# Antibody contacts with a HicB-like antitoxin

The target is a bacterial HicB-like antitoxin domain-containing protein.

Target sequence: MKTTIYNAIITEENGGYVALNPEYDVASQGDTVEIALANLQEALELYLEEVKDSKKVRLHHTFLTTFSL

Starting antibody Fv, numbered sequentially along each chain: VH: QVQLVQSGAEVKKPGSSVKVSCKASGGTFSSPGKGWVRQAPGQGLEWVGSVFPYLGETNYARKFQGRVTITADKSSNIAYMELTSLRFEDTAVYYCARRGLYRSDDRYRLAAHGMAVWGQGTTVTVSS VL: QSALTQPPSASGSPGQSVTISCTGTYNDVGNLDRVSWYQQHAGKVPKLMIFEVTKRPSGVPDRFSGSKSGNTASLTVSGLQAEDEADYYCSSYDSRLRIIVFGGGTKLTVL

In silico complex, binder last:
Amino acid sequence: MKTTIYNAIITEENGGYVALNPEYDVASQGDTVEIALANLQEALELYLEEVKDSKKVRLHHTFLTTFSL
Amino acid sequence: QVQLVQSGAEVKKPGSSVKVSCKASGGTFSSPGKGWVRQAPGQGLEWVGSVFPYLGETNYARKFQGRVTITADKSSNIAYMELTSLRFEDTAVYYCARRGLYRSDDRYRLAAHGMAVWGQGTTVTVSS
Amino acid sequence: QSALTQPPSASGSPGQSVTISCTGTYNDVGNLDRVSWYQQHAGKVPKLMIFEVTKRPSGVPDRFSGSKSGNTASLTVSGLQAEDEADYYCSSYDSRLRIIVFGGGTKLTVL
């Protein structure tokens, strides 16, 4: 069974966590990082069931980095 | 559109068990979490329990603890609710339901606990 | 397990507004915005009208609105129409017990 990898960006907000999938702009929340991620998995699964194949993106190498000013 | 399709009506004797299935038509991934709600004749809605496969969590209403088992089979995309030691007061329509997405700030978000999609219901009658 | 308190009935004339209350505790209503409202016509499956206290799913008319003050949530139906005659249930998440609770339901009659 093939597993597709999806990206998540986790941000602490309002005493909890928000998990964002940047490719589809789908988000979820939870009281812990684990809960936020589990909810994002469910949210993305629901989103992908509803969108047309033409709107599904190819996953490319994505890098997250930081820099200072 | 995704629909939740439940197994057919059941007539059971007191002390026996019932297992109700709930399948998402049109789904291609592991089932999202499912909630189970029942309604006895002339009565209100009553939460039975929920399963959240990605979280690895299953929760039951206290009155059903020890008699109910809620599962999800990822390979078949089917959720189940099994209720054992049936009593006359377990006569009800049993619904499966799941959360839905909403749009906020041009972004899709999962509703926290609101059940947007409901199955057609499964009537379970417990009689001698 | 905790239950939410709703009036058993409510009524109003066409064009008027009706508010249905849903009273719980700090742990199920007061602390988080997790209250939902469901409409159920006789013989039909429940329909989600409001979630997270104030939000409407797509397709629900804006004459349905939700609010919360302290441990009491409210559903307001303005511009009453005959089709609004139904049973209404509130529901919420009890964060201490990690369970879902429902109110007893309110039968709304349009006079």

Every structure and binding effect here comes from computation, with nothing measured.

## CDR-H1, CDR-H2 and their CDR-H3 neighbours

With VH P32I+Y54L+Y108F, is binding to the target tightened or loosened?

Prediction: seemingly neither, so the starting design remains the baseline. I32 loses proline's packing on target E42 and L46. L54 still rests on target A38 and Q41 but cannot make tyrosine's hydrogen bond to E45. In CDR-H3, F108 keeps the backbone pairing with target D25 and A27 and the packing on Y47, so those contacts need no hydroxyl.

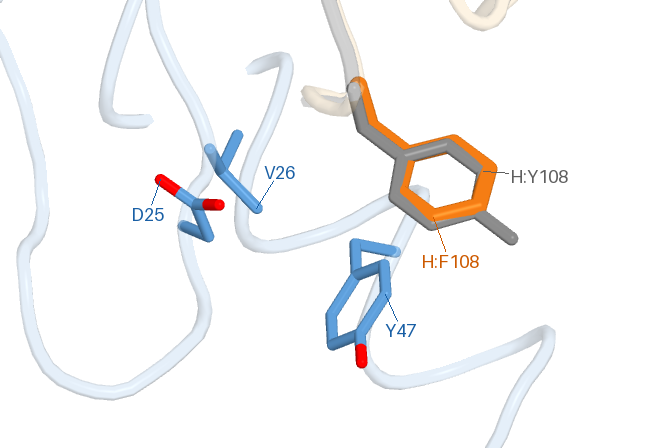
VH Y108F beside target D25, V26 and Y47, with the old side chain gray, the new one orange and target residues blue. These views use one predicted model apiece and draw its polar contacts as dashes; the text goes by what most predictions agree on, which may be fewer bonds.

Does VH S31G+Y54N hurt or help binding?

Prediction: it helps, and this mutant becomes the baseline. N54 keeps the packing on target A38 and Q41 and the hydrogen bond to E45, a natural job for a small amide. Position 31 only grazes the target either way, while the VH F29 backbone gains a hydrogen bond to target E49. The loop may settle better, though neither change can take sole credit.

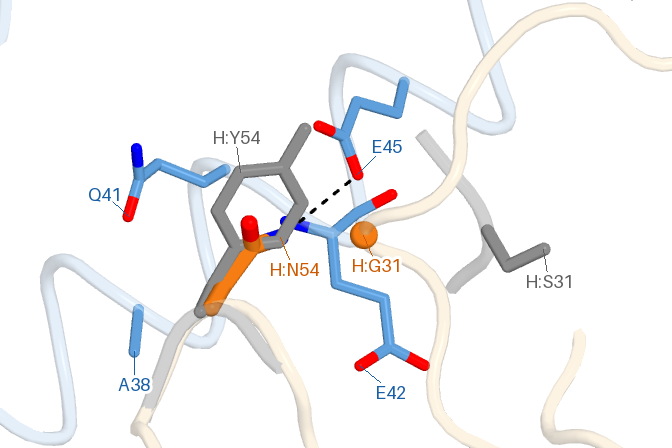
VH Y54N and S31G with target A38, Q41, E42 and E45.

Is the VH F29L+G33I mutant a weaker or stronger partner for the target?

Prediction: weaker, it appears. F29 lies against target E45, L48 and E49, whereas leucine finds no lasting contact and loses the backbone bond to E49. I33 retains glycine's backbone bond to target E42. The missing ring is the likelier cause, since a broad, flat side chain can cover more of this helix.

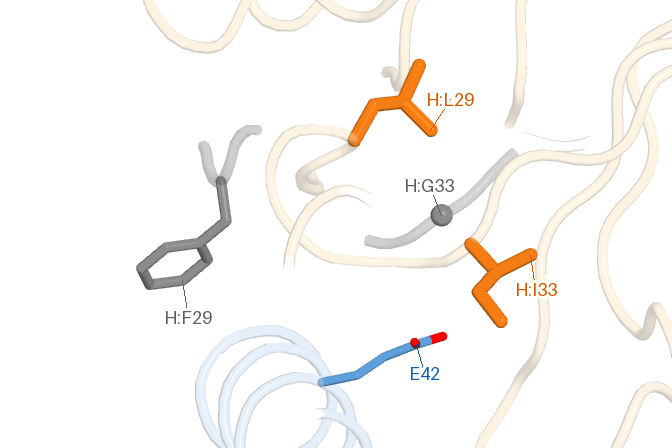
VH F29L and G33I near target E42, with the old binder superimposed on the new pose.

Would swapping the baseline for VH G31Y+R107F improve our hit?

Prediction: no, a large setback. Y31 makes no stable contact, and F107 packs on target L20 and D25 just as arginine does. The contacts hardly explain so large a drop. Plausibly the acidic D25 prefers a positive neighbour, or the CDR-H1 loop accommodates tyrosine poorly.

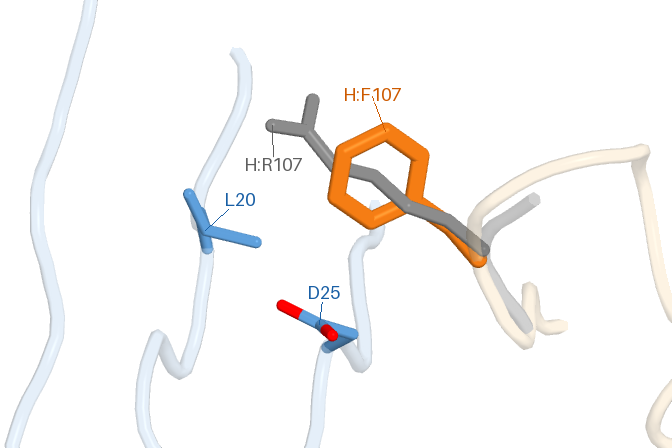
VH R107F beside target L20 and D25.

If we introduce VH L55A+R98W, does binding go down?

Prediction: yes, it drops sharply, and the model cannot place the antibody reliably. In the baseline, L55 covers the hydrophobic target residues I35 and A38, and R98 leans on target L46. Alanine offers less surface, while tryptophan replaces a flexible cation with a rigid ring. Either could be responsible.

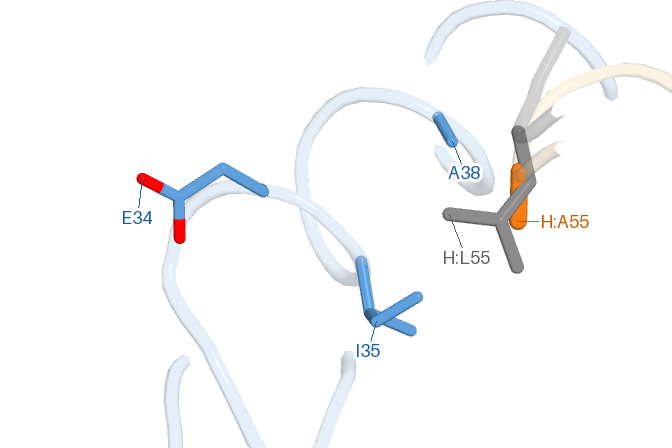
VH L55A with target E34, I35 and A38.

A colleague thinks VH F29Y+R109Y binds more poorly than the baseline. Is that true?

Prediction: no, it binds more strongly, and both changes are carried forward. Y29 preserves the ring's contacts with target E45, L48 and E49. Y109 rests on target A27, as arginine does, and neighbouring VH Y108 adds packing on target V26. CDR-H3 may sit more snugly against the target's strand, but the two changes are not tested apart.

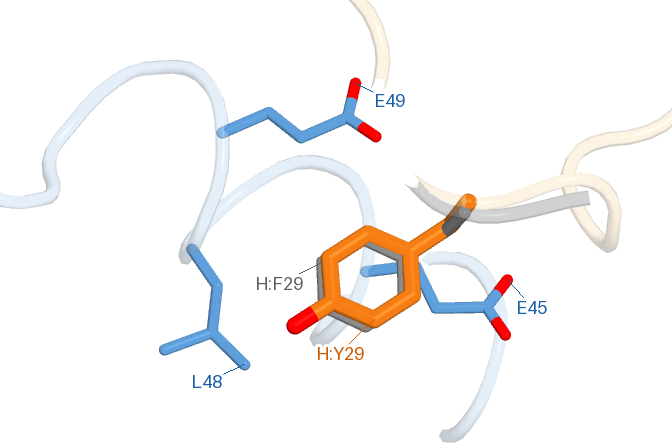
VH F29Y against target E45, L48 and E49.

## The CDR-H3 flanks and surrounding loops

Does VH A112L + VL R98K tighten or loosen binding?

Prediction: it loosens it, by the look of it. Leucine reaches target Q29 and N39, which alanine does not, and VL position 98 stays out of contact. Elsewhere, VH K74 gains a salt bridge to target E45, but VH P32 slips off E45 and L46. A gain at one edge may be costing fit at another.

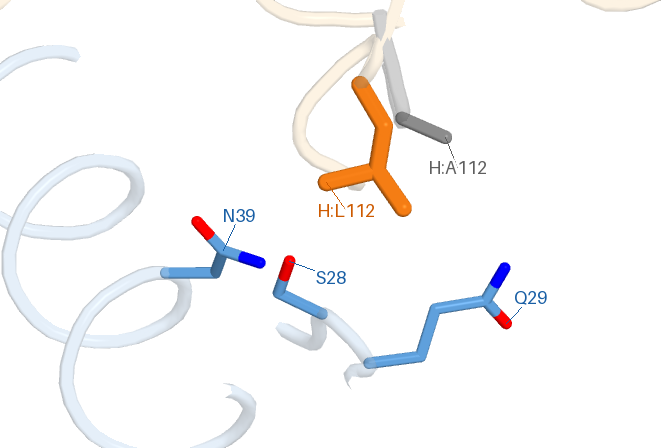
VH A112L near target S28, Q29 and N39.

Say whether VH G33S+A111I+A112L hurts or helps binding.

Prediction: it helps, giving a new baseline. S33 adds a side-chain hydrogen bond to target E42 alongside the backbone one, and VH R98 gains a salt bridge to target E49. L112 again packs on target Q29 and N39, while I111 makes no lasting contact. A112L has now appeared in both a loss and a gain, so its contacts alone do not settle the outcome.

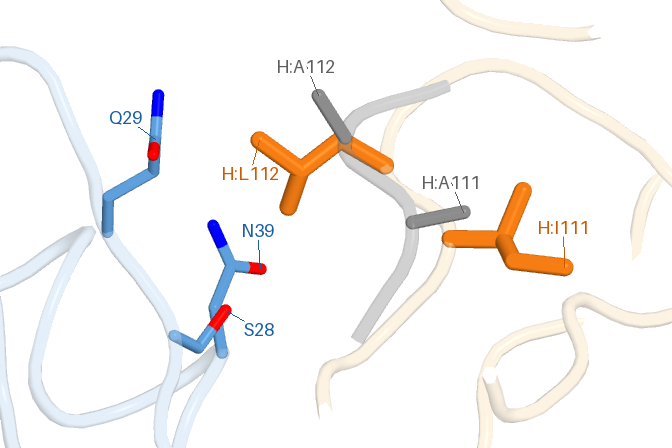
VH A112L and A111I with target S28, Q29 and N39.

Does VH R103F+D106G make a weaker or stronger partner?

Prediction: apparently neither, and the baseline stays. Position 103 is off the interface with either side chain, and position 106 only brushes target D25. Removing an acid near another acid might seem useful, but these two are probably too loosely associated to matter.

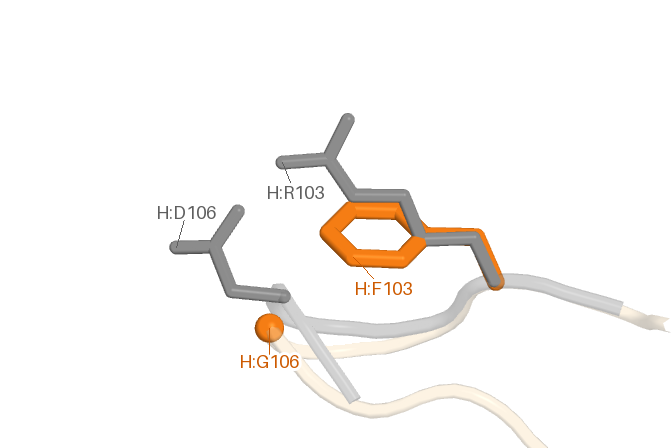
VH D106G and R103F, with no target residue near enough to show.

Would moving to VH Y29F+S33G+D105G improve our hit?

Prediction: no, it is a lateral move. F29 matches tyrosine's contacts, and position 105 remains clear of the target. G33 gives up the side-chain bond to target E42, and VH R98 loses its bridge to target E49. Neither those bonds nor the hydroxyl at 29 appears essential.

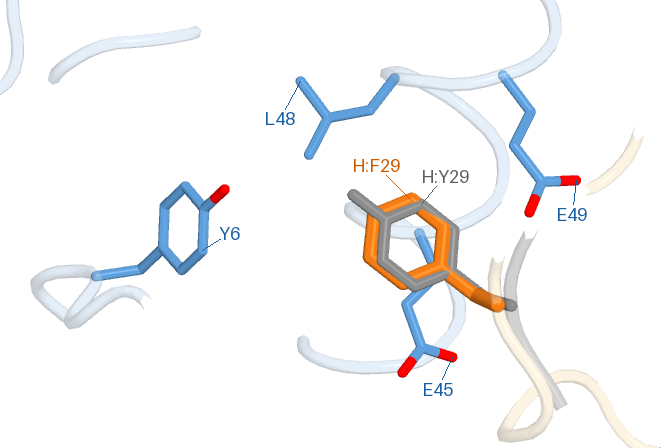
VH Y29F with target Y6, E45, L48 and E49.

If we try VH D106G + VL R96S, does binding fall?

Prediction: no, it holds steady. VH position 106 again just skims target D25, and VL position 96 has no stable contact before or after. Charges this peripheral seem to count for little.

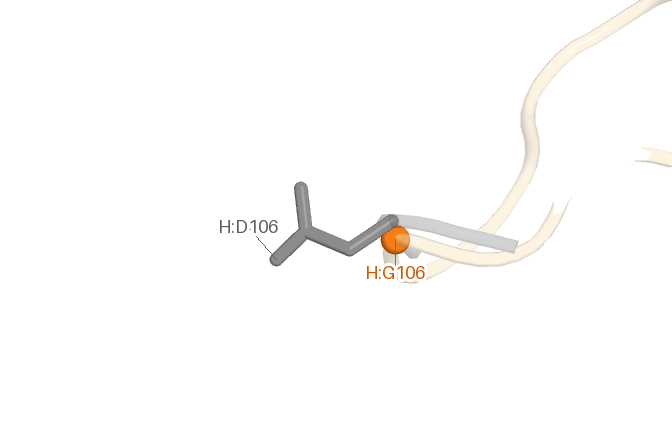
VH D106G, with no target residue within drawing range.

Is our colleague justified in expecting poorer binding from VH R103F+H113Y?

Prediction: no, binding is comparable. Neither CDR-H3 position engages the target with its old or new side chain. An added aromatic ring presumably needs a surface to lie against before it can contribute.

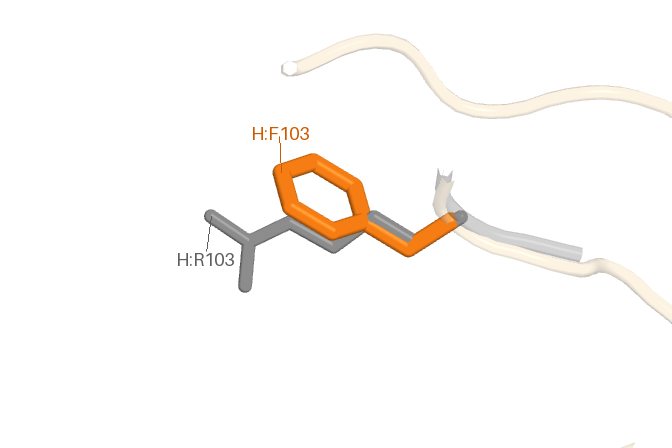
VH R103F, with no target residue close enough to draw.

## CDR-H3 between strand and helix

With VH S33G+G100A+L110G, is binding tightened or loosened?

Prediction: greatly loosened, it seems. L110 packs against target N39, E42 and A43, whereas glycine only grazes A27 and A43. Nearby, VH L101 loses target A43 and VH R107 loses target L20, although VH Y108 and Y109 make new strand contacts. Because S33G was tolerated earlier and position 100 scarcely meets target L46, the missing leucine is the leading suspect. An effect of G100A on loop shape remains possible.

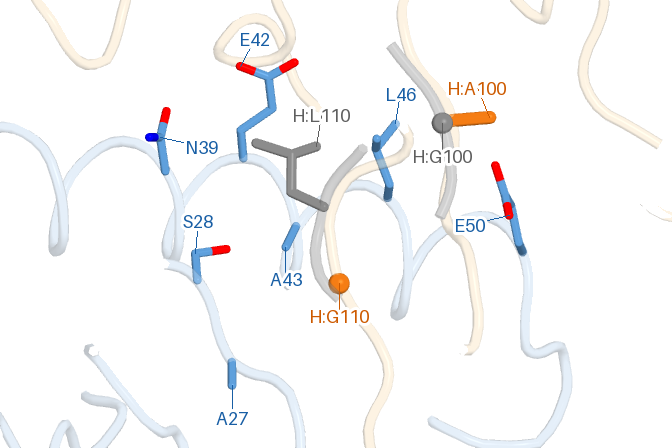
VH L110G and G100A with target A27, S28, N39, E42, A43, L46 and E50.

Does VH Y108I+L110F hurt or help?

Prediction: it hurts. I108 keeps the backbone pairing and the contact with target Y47, but trades V51 for V26. F110 retains leucine's contacts and adds packing on target S28 and a backbone bond to A27. Yet VH N54 loses target A38 and its hydrogen bond to Q41, and VH V2 leaves target E49. The reshaped loop may be shifting the rest of the antibody.

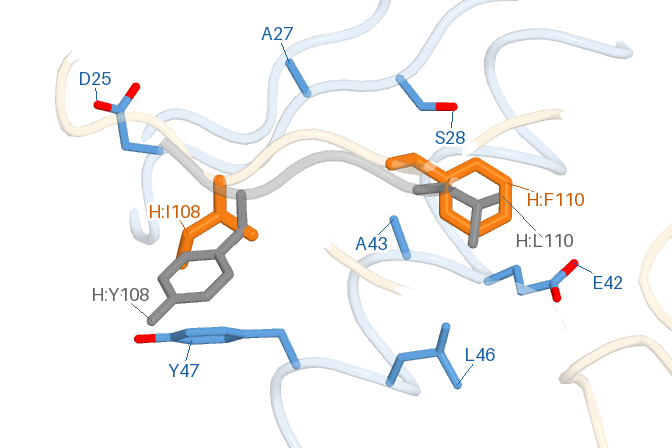
VH L110F and Y108I among target D25, A27, S28, E42, A43, L46 and Y47.

Is VH Y29F+Y108R a weaker or stronger partner?

Prediction: weaker, it appears. F29 keeps its usual contacts, which points toward position 108. Arginine leaves target Y47 and V51 for L20, and VH Y109 takes over the backbone pairing with target D25 and A27. VH R107 then loses its salt bridge to D25. An aromatic at 108 may help hold the loop in register.

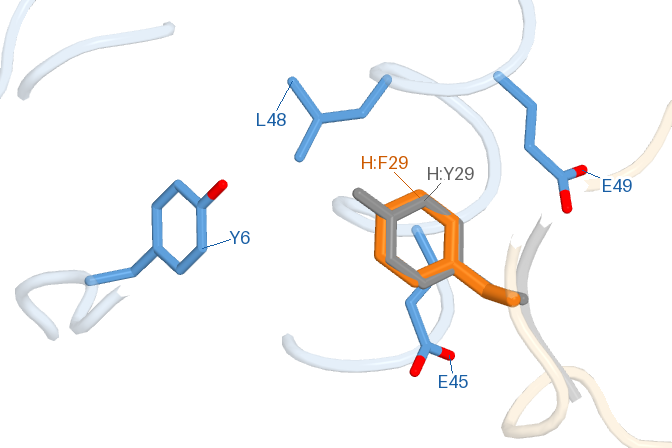
VH Y29F beside target Y6, E45, L48 and E49.

## Along the target helix

Would replacing the baseline with VH G31S+L101I improve our hit?

Prediction: no, it is a sideways step. I101 covers target A43, L46 and Y47 as leucine does, so this hydrophobic patch seems to accept either shape. S31 gains a hydrogen bond to target E45 while VH N54 loses its own, perhaps an even exchange.

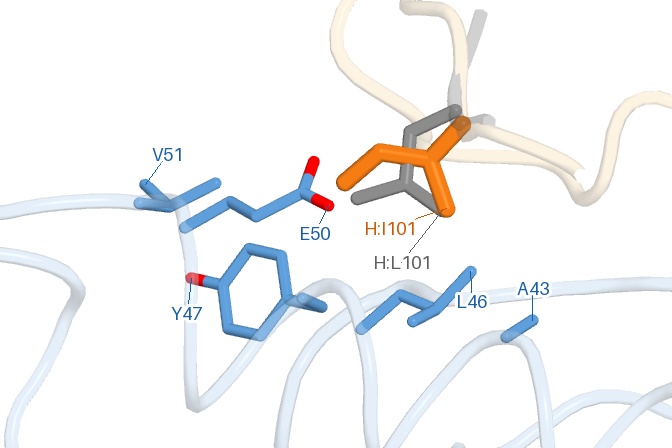
VH L101I with target A43, L46, Y47, E50 and V51.

Does binding go down if we introduce VH T28R+S33R?

Prediction: no, it stays level. R28 keeps the backbone bond to target E49, packs on L48 and bonds to that residue's backbone. R33 keeps only the backbone bond to target E42, while VH F52 gains packing on target A38, N39 and E42. Neither arginine forms a salt bridge, so proximity to an acidic helix is evidently not enough.

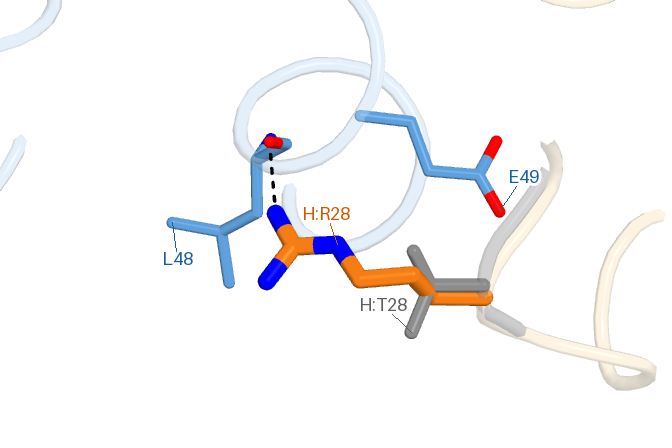
VH T28R beside target L48 and E49.

Our colleague suspects that VH Y29F+G31N+N54R binds less well than the baseline. Do you agree?

Prediction: the two bind comparably. F29 preserves the ring contacts, and N31 finds no partner. R54 forms a salt bridge with target E45 but gives up the packing on A38 and the hydrogen bond to Q41, and VH R98 loses its bridge to target E49. These gains and losses may cancel.

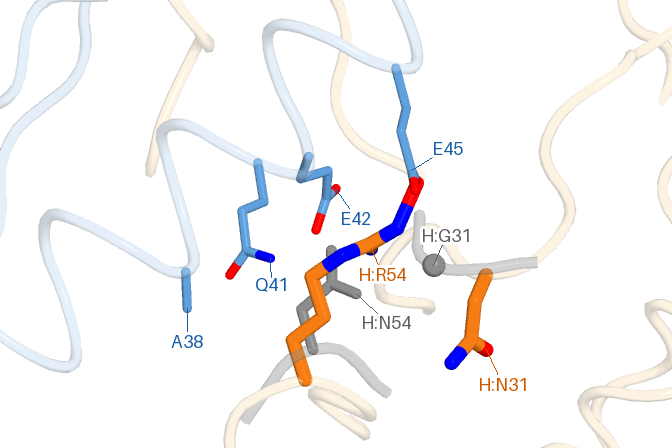
VH N54R and G31N with target A38, Q41, E42 and E45.

## What this target wants

The best design carries VH F29Y+S31G+G33S+Y54N+R109Y+A111I+A112L. Its interface is modelled with confidence, and it is predicted to bind far better than the starting antibody.

Final sequence: VH: QVQLVQSGAEVKKPGSSVKVSCKASGGTYSGPSKGWVRQAPGQGLEWVGSVFPNLGETNYARKFQGRVTITADKSSNIAYMELTSLRFEDTAVYYCARRGLYRSDDRYYLILHGMAVWGQGTTVTVSS VL: QSALTQPPSASGSPGQSVTISCTGTYNDVGNLDRVSWYQQHAGKVPKLMIFEVTKRPSGVPDRFSGSKSGNTASLTVSGLQAEDEADYYCSSYDSRLRIIVFGGGTKLTVL

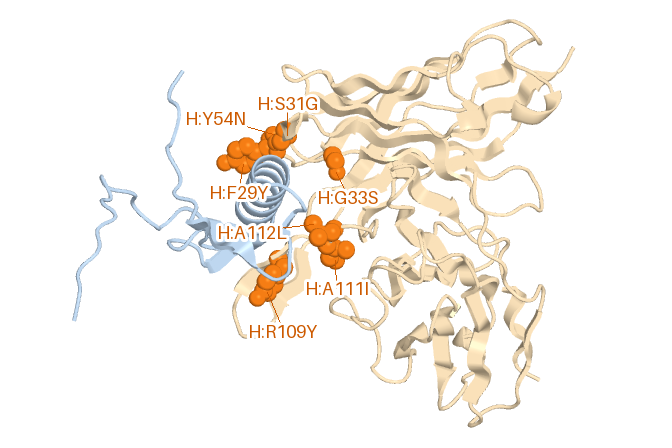
The final complex, with the target pale blue, the antibody pale orange and side chains that differ from the start as orange spheres.

The predictions favor hydrophobic coverage of the target helix: phenylalanine or tyrosine at VH 29 against target E45, L48 and E49, leucine or isoleucine at VH 101 over A43, L46 and Y47, and leucine at VH 110 against N39, E42 and A43. VH L55, over target I35 and A38, is also worth keeping. At the target's strand, they favor an aromatic at VH 108, with its backbone paired to D25 and A27 and its ring on Y47.

Well-placed polar groups complete the modelled interface. VH R98 bridges to target E49 and E50, VH R99 to E42, VH R107 to D25 and VL R34 to D31, although VH R99 and VL R34 are never varied. VH N54 and S33 supply hydrogen bonds but tolerate alternatives, and changes at VH 103, 105, 106 and 113 seem to offer little.

The predictions argue against shrinking VH 29, 55 or 110, dropping the ring at VH 108, or replacing VH R98 or R107 with aromatics, though each warning rests on mutants with several changes. Above all, they favor judging a new contact by what happens to the rest of the interface.